# Mutating an antibody Fv against a Selenomonas single-stranded DNA-binding protein

The target is a single-stranded DNA-binding protein from Selenomonas: MSINNCTISGRLTKDVECRMTQSGKSVAAFTLACDRRKRKDAPPDAPTADFINCVAWDKLAQTIGNYCGKGKEIAIEAHLQSRSYEDKHGVKRYVTEAVLERMEFCGKKDDGGAPGGNGYENNDPRFATPVPDEEIPF

The starting Fv, numbered sequentially along each chain: VH: QVQLQQPGAELVKPGASVKLSCKASGYTFTDYPIHWVKQRPGRGLEWIGRIYTQNGSAKYNEKFKSKATLTVDKPSSTAYMQLSSLTSEDSAVYYCARLVGPDFIALGYWGQGTTVTVSS VL: QAVVTQESALTTSPGETVTLTCRSSTGAVADGYFANWVQEKPDHLFTGLIGGTSERVPGVPARFSGSLIGNKAALTITGAQTEDEAIYFCALEYDNLWVFGGGTKLTVL

Predicted complex (target, then binder):
Amino acid sequence: MSINNCTISGRLTKDVECRMTQSGKSVAAFTLACDRRKRKDAPPDAPTADFINCVAWDKLAQTIGNYCGKGKEIAIEAHLQSRSYEDKHGVKRYVTEAVLERMEFCGKKDDGGAPGGNGYENNDPRFATPVPDEEIPF
Amino acid sequence: QVQLQQPGAELVKPGASVKLSCKASGYTFTDYPIHWVKQRPGRGLEWIGRIYTQNGSAKYNEKFKSKATLTVDKPSSTAYMQLSSLTSEDSAVYYCARLVGPDFIALGYWGQGTTVTVSS
Amino acid sequence: QAVVTQESALTTSPGETVTLTCRSSTGAVADGYFANWVQEKPDHLFTGLIGGTSERVPGVPARFSGSLIGNKAALTITGAQTEDEAIYFCALEYDNLWVFGGGTKLTVL
């Protein structure tokens, strides 16, 4: 059995819909915006965040839907899961999702200046656009 | 020490609006949504809706979508519910409530309720 | 919208085991619903007992337990005490919507 684990924190880009599947399980799909460290040598148009597609099941899905809306910061422990599909041109595409195993709130103590209900606009959390990483040569 | 403070009573006329307050203390207000619940004698409880206090986004019971409007004021740690076009059916006790914590999906902290009386 | 149904009243005695039930009009509770149980004592004193169907809120006495029985959620009080006389509300949560029942008045003695 291979090592497959990720630990990340970030902010929700949308309010999360918790839905029941056909088999009767609760599921929530969402995207975390994970801020990158600023580098002084970064180009002006460098990405400032990574957008990580996440899936939560059962109680975790219910917890996220009940507690977490757009802009909420959470920390997760997850494993990565890849899946494929064919696009409309017949090309095989791959997506990677973090499947949650644990989560915690990252809340701030003195958050008096929260956003006015606006948040990230990221159109399709299942098909995240690759974001260049100028810090890693490999 | 989580507390949700509500005024005890509001007397209002039919057709008017009322704005009910729920002042939170003892925790970080933006970490937890606020739920609103209606109680009439003999009618049990009715869930009105929930507002995420961090972003002000509300979800409503469809029965109350045209009646209630949920808002928050983060600097004062206060949630509000406005009830519009009041009728005698809106006479009730209204509670704000909060979930216990991330490990539990339970409404464990309740305000003492505001009694709204609609009479001419 | 779903209707959540509870017994209107139940009577028990100190030391007995009593079970309160909670049913949805739109489906079995086991089909992805999560039940909550809330106790109301006089002067609108509400205490959350159970969430997530079976998870006891910290500080709630161990005599309170939540479970599923058939198509219903259940609150069981094992060894009822006189201070358990109260109104007990069930709420069913699914898809982040909450539906409360009408409450069960539990009389002890």
């Amino acid at each position: 059995m291979s090592i497959n684990n990720c630990t990340i924190s970030g902010r929700l880009t949308k309010d999360v819909e918790c839905r029941m599947t056909q088999s009767g399980k609760s599921v929530a799909a969402f995207t975390l915006a994970c801020d990158r460290r600023k580098r002084k040598d970064a180009p002006p148009d460098a990405p400032t965040a990574d957008f990580i597609n996440c899936v939560a099941w059962d109680k975790l899905a219910q917890t996220i839907g009940n507690y977490c809306g757009k802009g909420k910061e959470i920390a997760i422990e997850a494993h990565l899961q890849s899946r494929s599909y064919e696009d409309k041109h017949g090309v095989k595409r791959y997506v990677t999702e973090a499947v949650l195993e644990r989560m915690e709130f990252c809340g701030k103590k003195d958050d008096g200046g929260a956003p006015g209900g606006n948040g990230y606009e990221n159109n399709d959390p299942r098909f995240a656009t690759p974001v260049p990483d100028e810090e890693i040569p490999f | 020490q989580v507390q949700l403070q509500q005024p005890g009573a509001e007397l209002v006329k039919p057709g008017a609006s009322v704005k009910l307050s729920c002042k939170a203390s003892g925790y970080t207000f933006t970490d937890y949504p606020i739920h609103w619940v209606k109680q009439r004698p003999g009618r049990g409880l009715e869930w009105i809706g929930r507002i995420y206090t961090q972003n002000g986004s509300a979800k409503y019971n469809e029965k109350f979508k045209s009646k209630a409007t949920l808002t928050v004021d983060k600097p004062s740690s206060t949630a509000y519910m406005q009830l519009s076009s009041l009728t005698s059916e809106d006479s009730a006790v209204y509670y704000c409530a909060r979930l216990v914590g991330p490990d539990f999906i339970a409404l464990g902290y309740w305000g003492q309720g505001t009694t709204v009386t609609v009479s001419s | 919208q779903a209707v959540v149904t509870q017994e209107s009243a139940l009577t028990t005695s100190p030391g007995e085991t009593v079970t309160l039930t909670c049913r949805s009009s739109t489906g079995a509770v086991a089909d992805g619903y999560f039940a909550n149980w809330v106790q109301e004592k006089p002067d609108h004193l509400f205490t959350g007992l159970i969430g997530g169907t079976s998870e006891r809120v910290p500080g709630v006495p161990a005599r309170f337990s939540g479970s599923l029985i058939g198509n219903k959620a259940a609150l069981t009080i094992t060894g009822a005490q006189t201070e358990d006389e109260a109104i007990y509300f069930c709420a069913l949560e699914y898809d982040n919507l909450w539906v409360f029942g009408g409450g069960t008045k539990l009389t002890v003695l």

All structures and binding outcomes here are computed predictions, not measurements.

## Heavy asparagine 55 to aspartate

This mutation puts a charge on heavy Asn55 in CDR-H2, which hydrogen-bonds to target Asp15 and the backbone of target Lys70. It is computed to be strongly unfavorable, and no reliable pose emerges. Aspartate probably fails because it cannot donate hydrogen bonds and brings a negative charge up against Asp15.

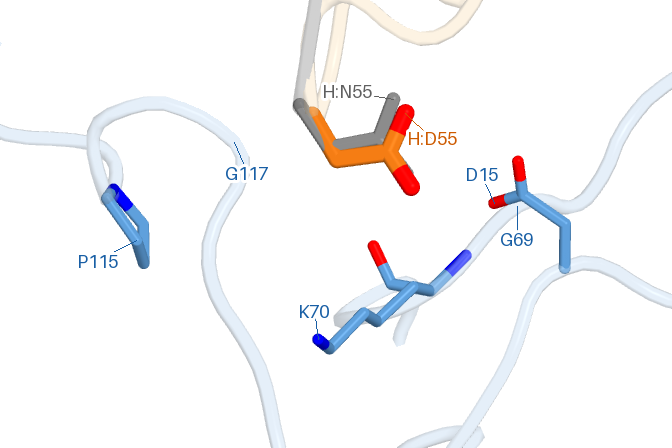
Heavy asparagine 55 (gray) to aspartate (orange), overlaid on the baseline pose beside target Asp15 and Lys70 (blue). Each close-up shows one of several predicted models, with close polar atoms joined by dashes; the text goes by what most predictions agree on, which may be fewer bonds.

## Heavy proline 33 to leucine, asparagine 55 to lysine and isoleucine 105 to alanine; light glutamate 55 to alanine

Heavy Asn55 changes alongside heavy Pro33, which rests on target Tyr67, heavy Ile105, which meets target Gln62, and light Glu55, which pairs with target Lys59. The modelled interface deteriorates sharply. Without a dependable pose, the loss cannot be divided among the four.

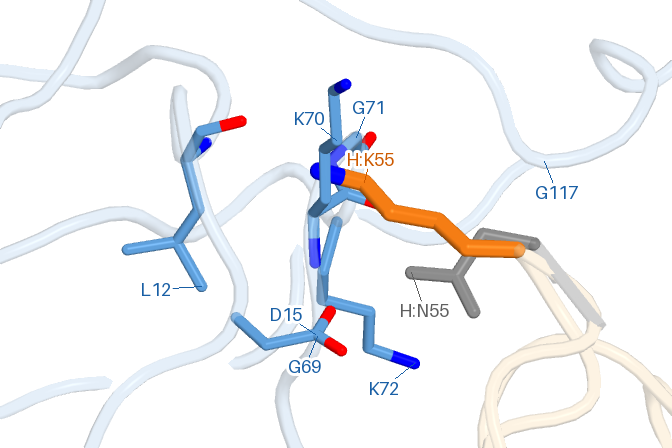
Heavy asparagine 55 to lysine, overlaid on the baseline pose near target Asp15 and Lys70.

## Heavy asparagine 55 to tyrosine; light aspartate 95 to serine

Besides heavy Asn55, this variant replaces light Asp95, a CDR-L3 residue bonded to the backbone of target Met20. The pair is computed to be unfavorable. Light Ser95 bonds to the target Cys18 backbone instead, while heavy Tyr55 leans on target Lys70 and makes neither of asparagine's bonds. Neighboring heavy Gln54 also loses contacts, suggesting the ring fits poorly.

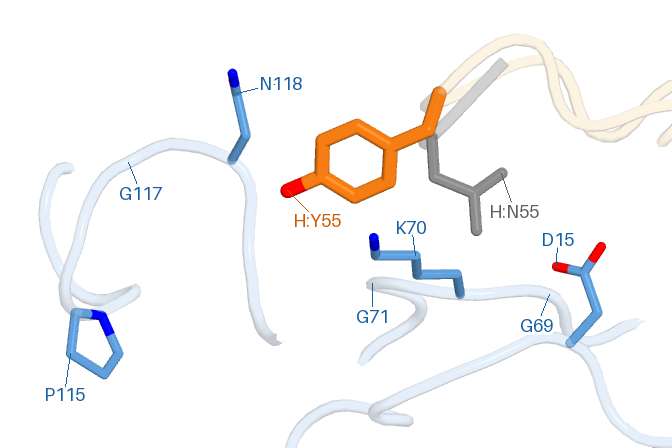
Heavy asparagine 55 to tyrosine, with target Asp15, Lys70 and Gly71.

## Light glutamate 93 to tyrosine

Light Glu93 in CDR-L3 hydrogen-bonds to target Asn66. With tyrosine there, predicted binding is essentially unchanged, and the starting design remains the baseline. The ring lies against target Gln62 and Asn66, but Asn66 loses its bonds to both this position and light Trp98. Added packing may just offset them.

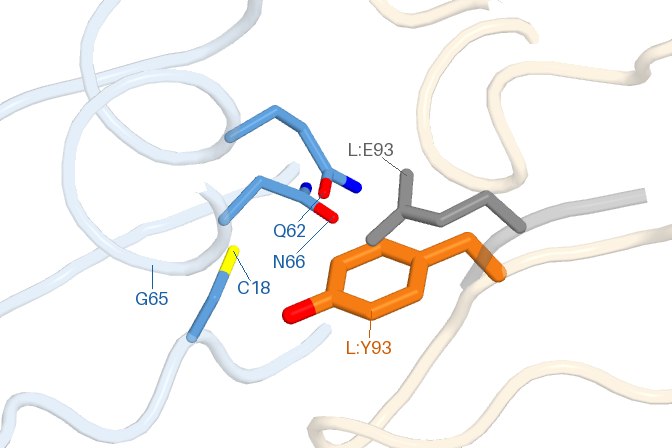
Light glutamate 93 to tyrosine, beside target Gln62 and Asn66.

## Heavy leucine 99 to valine; light phenylalanine 34 to serine, glutamate 55 to tryptophan and glutamate 93 to histidine

All four positions face a target helix: heavy Leu99 at its Asn66 and Tyr67, light Phe34 at Gln62, light Glu55 at Lys59 and light Glu93 at Asn66. The combination is computed to be highly unfavorable, and the Fv cannot be placed confidently. Shrinking two hydrophobic residues while removing a salt bridge may leave the helix too little support.

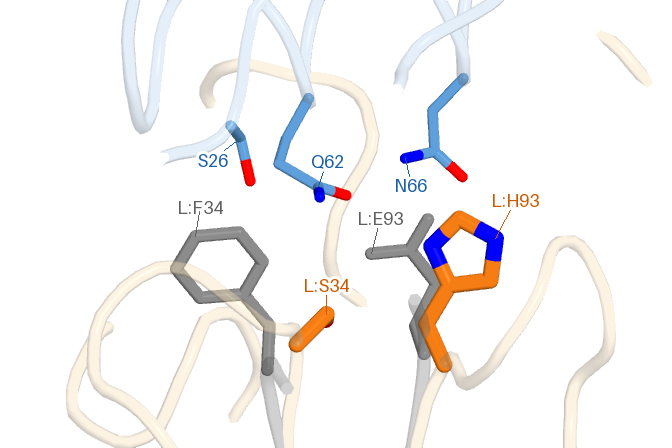
Light glutamate 93 to histidine and phenylalanine 34 to serine, overlaid on the baseline pose near target Gln62 and Asn66.

## Heavy tyrosine 52 to phenylalanine

Heavy Tyr52 in CDR-H2 sits against target Asp15, Tyr67, Cys68 and Gly69, and bonds to the backbone of target Gly65 and Cys68. Without its hydroxyl, the modelled interface improves, and this variant becomes the baseline. Phe52 gives up the bonds but keeps the ring's packing. Burying the hydroxyl presumably costs more than those bonds repay.

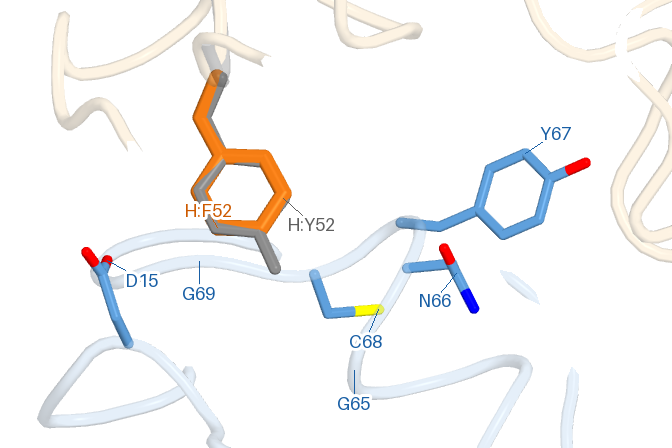
Heavy tyrosine 52 to phenylalanine, with the old binder overlaid on the new pose near target Asp15, Tyr67 and Cys68.

## Heavy isoleucine 105 to phenylalanine

In the new baseline, heavy Ile105 of CDR-H3 touches target Gln62, Thr63 and Asn66. Enlarging it is computed to be unfavorable. The ring reaches target Lys59 and Tyr67 but leaves Asn66, which also loses its bond to light Trp98. A wider reach seems a poor trade for isoleucine's fit.

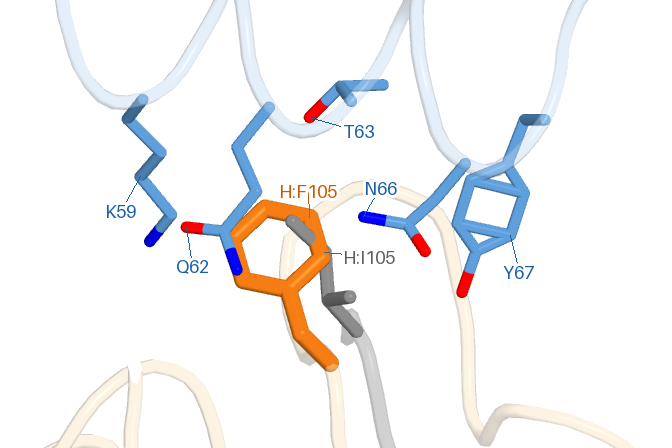
Heavy isoleucine 105 to phenylalanine, among target Lys59, Gln62, Asn66 and Tyr67.

## Heavy tyrosine 27 to glycine, phenylalanine 52 to valine, arginine 98 to threonine and proline 102 to arginine

Heavy Tyr27 and Arg98 only graze target Asp110, whereas heavy Phe52 nestles beside target Cys68 and heavy Pro102 meets target Phe105. Replacing them makes the modelled interface deteriorate severely, leaving no trustworthy pose. Lost ring and proline packing is a plausible cause, though neither mutation is tested alone.

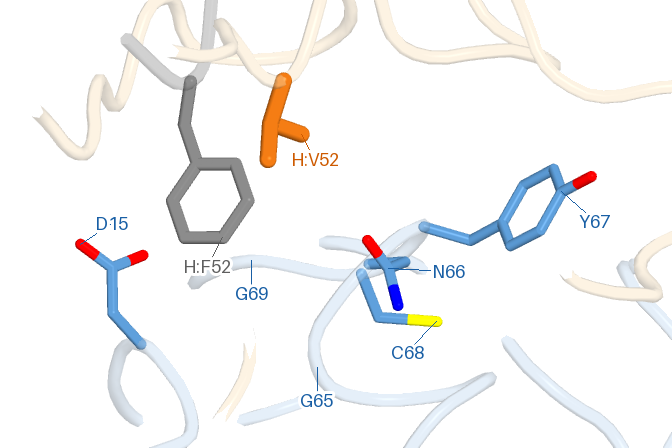
Heavy phenylalanine 52 to valine, with target Asp15, Tyr67 and Cys68.

## Heavy arginine 98 to tyrosine

Here heavy Arg98, at the base of CDR-H3 and in marginal contact with target Asp110, changes alone. The mutation is computed to be about neutral and is not kept. Tyr98 finds no consistent partner, so this side chain probably contributes little directly.

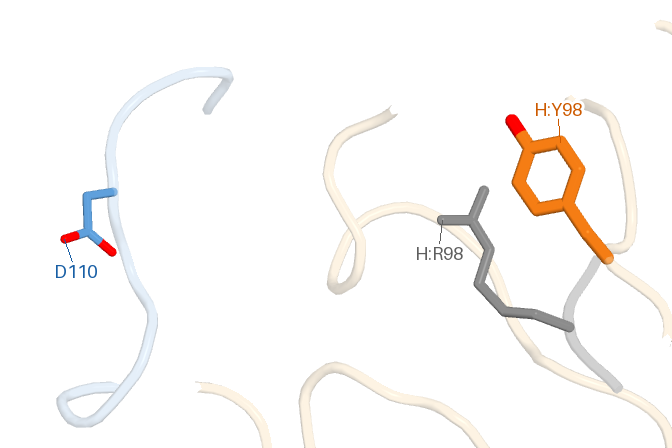
Heavy arginine 98 to tyrosine, with target Asp110.

## Light glycine 32 to leucine

Light Gly32 in CDR-L1 shares a backbone-to-backbone hydrogen bond with target Gly24. Once it carries a side chain, the modelled interface deteriorates. Leu32 contacts target Met20, but the bond disappears, perhaps because the loop needs glycine's small size or flexibility to approach closely.

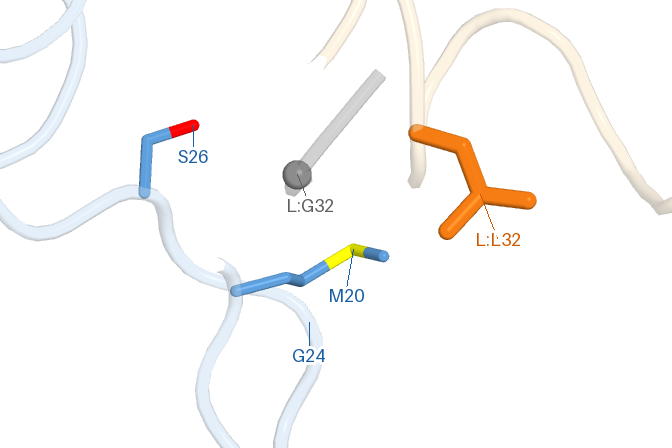
Light glycine 32 to leucine, near target Met20, Gly24 and Ser26.

## Heavy asparagine 55 to glutamate and isoleucine 105 to threonine

Heavy Asn55 still bridges target Asp15 and Lys70, and heavy Ile105 spans target Gln62, Thr63 and Asn66. Mutating both is computed to be unfavorable. The pose shifts, Glu55 merely touches Lys70, and Thr105 loses Thr63. As with the other replacements for heavy Asn55, losing its compact amide may be responsible, although threonine could share the blame.

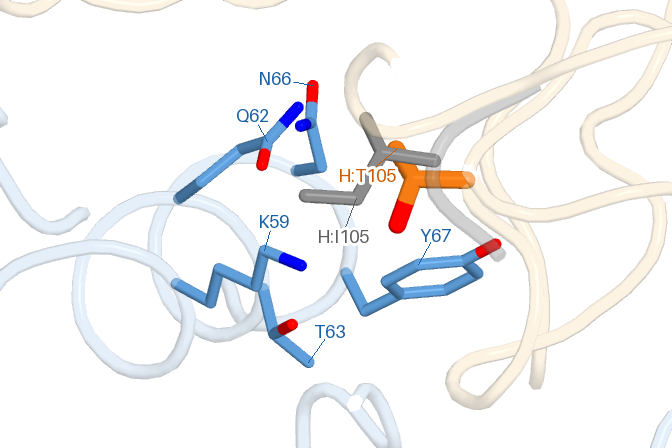
Heavy isoleucine 105 to threonine, beside target Gln62, Thr63 and Asn66.

## Heavy phenylalanine 52 to glycine and lysine 59 to tyrosine; light tyrosine 33 to arginine and asparagine 96 to leucine

Heavy Phe52 covers the target around Cys68, while heavy Lys59 has no stable partner. Light Tyr33 touches target Met20, and light Asn96 bonds to the target Cys18 backbone. This variant is computed to be very unfavorable and yields no convincing pose. Deleting the Phe52 ring likely leaves a cavity, but the other mutations may matter too.

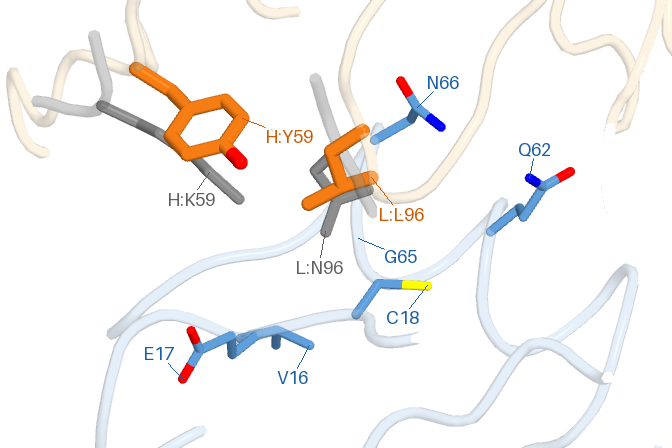
Light asparagine 96 to leucine and heavy lysine 59 to tyrosine, near target Glu17, Cys18 and Gly65.

## Light alanine 30 to threonine and glutamate 93 to glutamine

Light Ala30 in CDR-L1 makes no lasting contact, and light Glu93 bonds to target Asn66. The modelled interface improves, and both mutations join heavy Phe52 in the baseline. Thr30 gains a hydrogen bond to the target Gly24 backbone, Gln93 keeps the Asn66 bond, and heavy Lys59 now forms a salt bridge with target Glu17. The added hydroxyl or the more easily buried amide could explain the gain; this variant does not separate them.

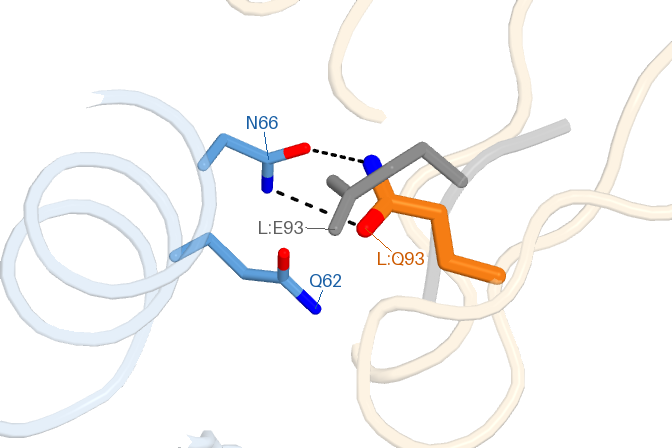
Light glutamate 93 to glutamine, with target Gln62 and Asn66.

## Heavy tyrosine 32 to histidine; light tyrosine 33 to histidine, phenylalanine 34 to threonine and aspartate 95 to asparagine

Heavy Tyr32 in CDR-H1 lies against target Tyr67, light Tyr33 against target Met20, and light Phe34 against target Asp58, Lys59 and Gln62. Light Asp95 now only brushes target Cys18 through Met20. Together the mutations are computed to be favorable, and all are kept.

Both histidines preserve the packing, and heavy His32 adds a hydrogen bond to Tyr67. Light Thr34 retains Gln62, and light Asn95 settles against target Glu17 and Arg19. The CDR-H3 backbone trades its bonds to Tyr67 for one to target Thr63. The histidine bond, or removing a negative charge near Glu17, may help, but no mutation can be credited alone.

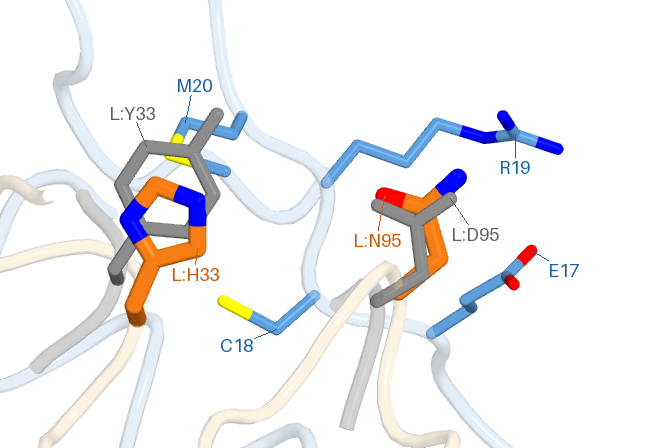
Light aspartate 95 to asparagine and tyrosine 33 to histidine, beside target Glu17, Arg19 and Met20.

## The resulting design

That variant is the best overall, with a confidently modelled interface and predicted binding far better than at the start. It carries heavy His32 and Phe52 with light Thr30, His33, Thr34, Gln93 and Asn95.

Its sequence: VH: QVQLQQPGAELVKPGASVKLSCKASGYTFTDHPIHWVKQRPGRGLEWIGRIFTQNGSAKYNEKFKSKATLTVDKPSSTAYMQLSSLTSEDSAVYYCARLVGPDFIALGYWGQGTTVTVSS VL: QAVVTQESALTTSPGETVTLTCRSSTGAVTDGHTANWVQEKPDHLFTGLIGGTSERVPGVPARFSGSLIGNKAALTITGAQTEDEAIYFCALQYNNLWVFGGGTKLTVL

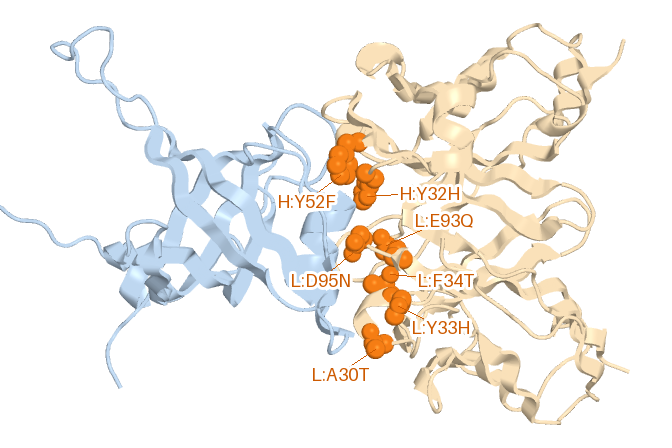
The final complex, with the target pale blue, the binder pale orange and the mutated side chains as orange spheres.

## What this target wants from a binder

The predictions favor a close fit around target Asn66, Tyr67 and the following loop. That means a plain aromatic ring at heavy 52, aliphatic residues at heavy 99 and 105, and the prolines at heavy 33 and 102. Beside this patch, target Asp15 and the Lys70 backbone are best served by a small neutral donor, asparagine, at heavy 55.

Elsewhere, the favored residues are polar, though they arrive only in combinations: histidine at heavy 32 and light 33, threonine at light 30 and 34, and amides at light 93 and 95. Light Glu55 and heavy Lys59 supply salt bridges to target Lys59 and Glu17, respectively.

The predictions argue against charge or bulk at heavy 55, phenylalanine at heavy 105, leucine in place of light Gly32, and combinations that strip the ring from heavy 52.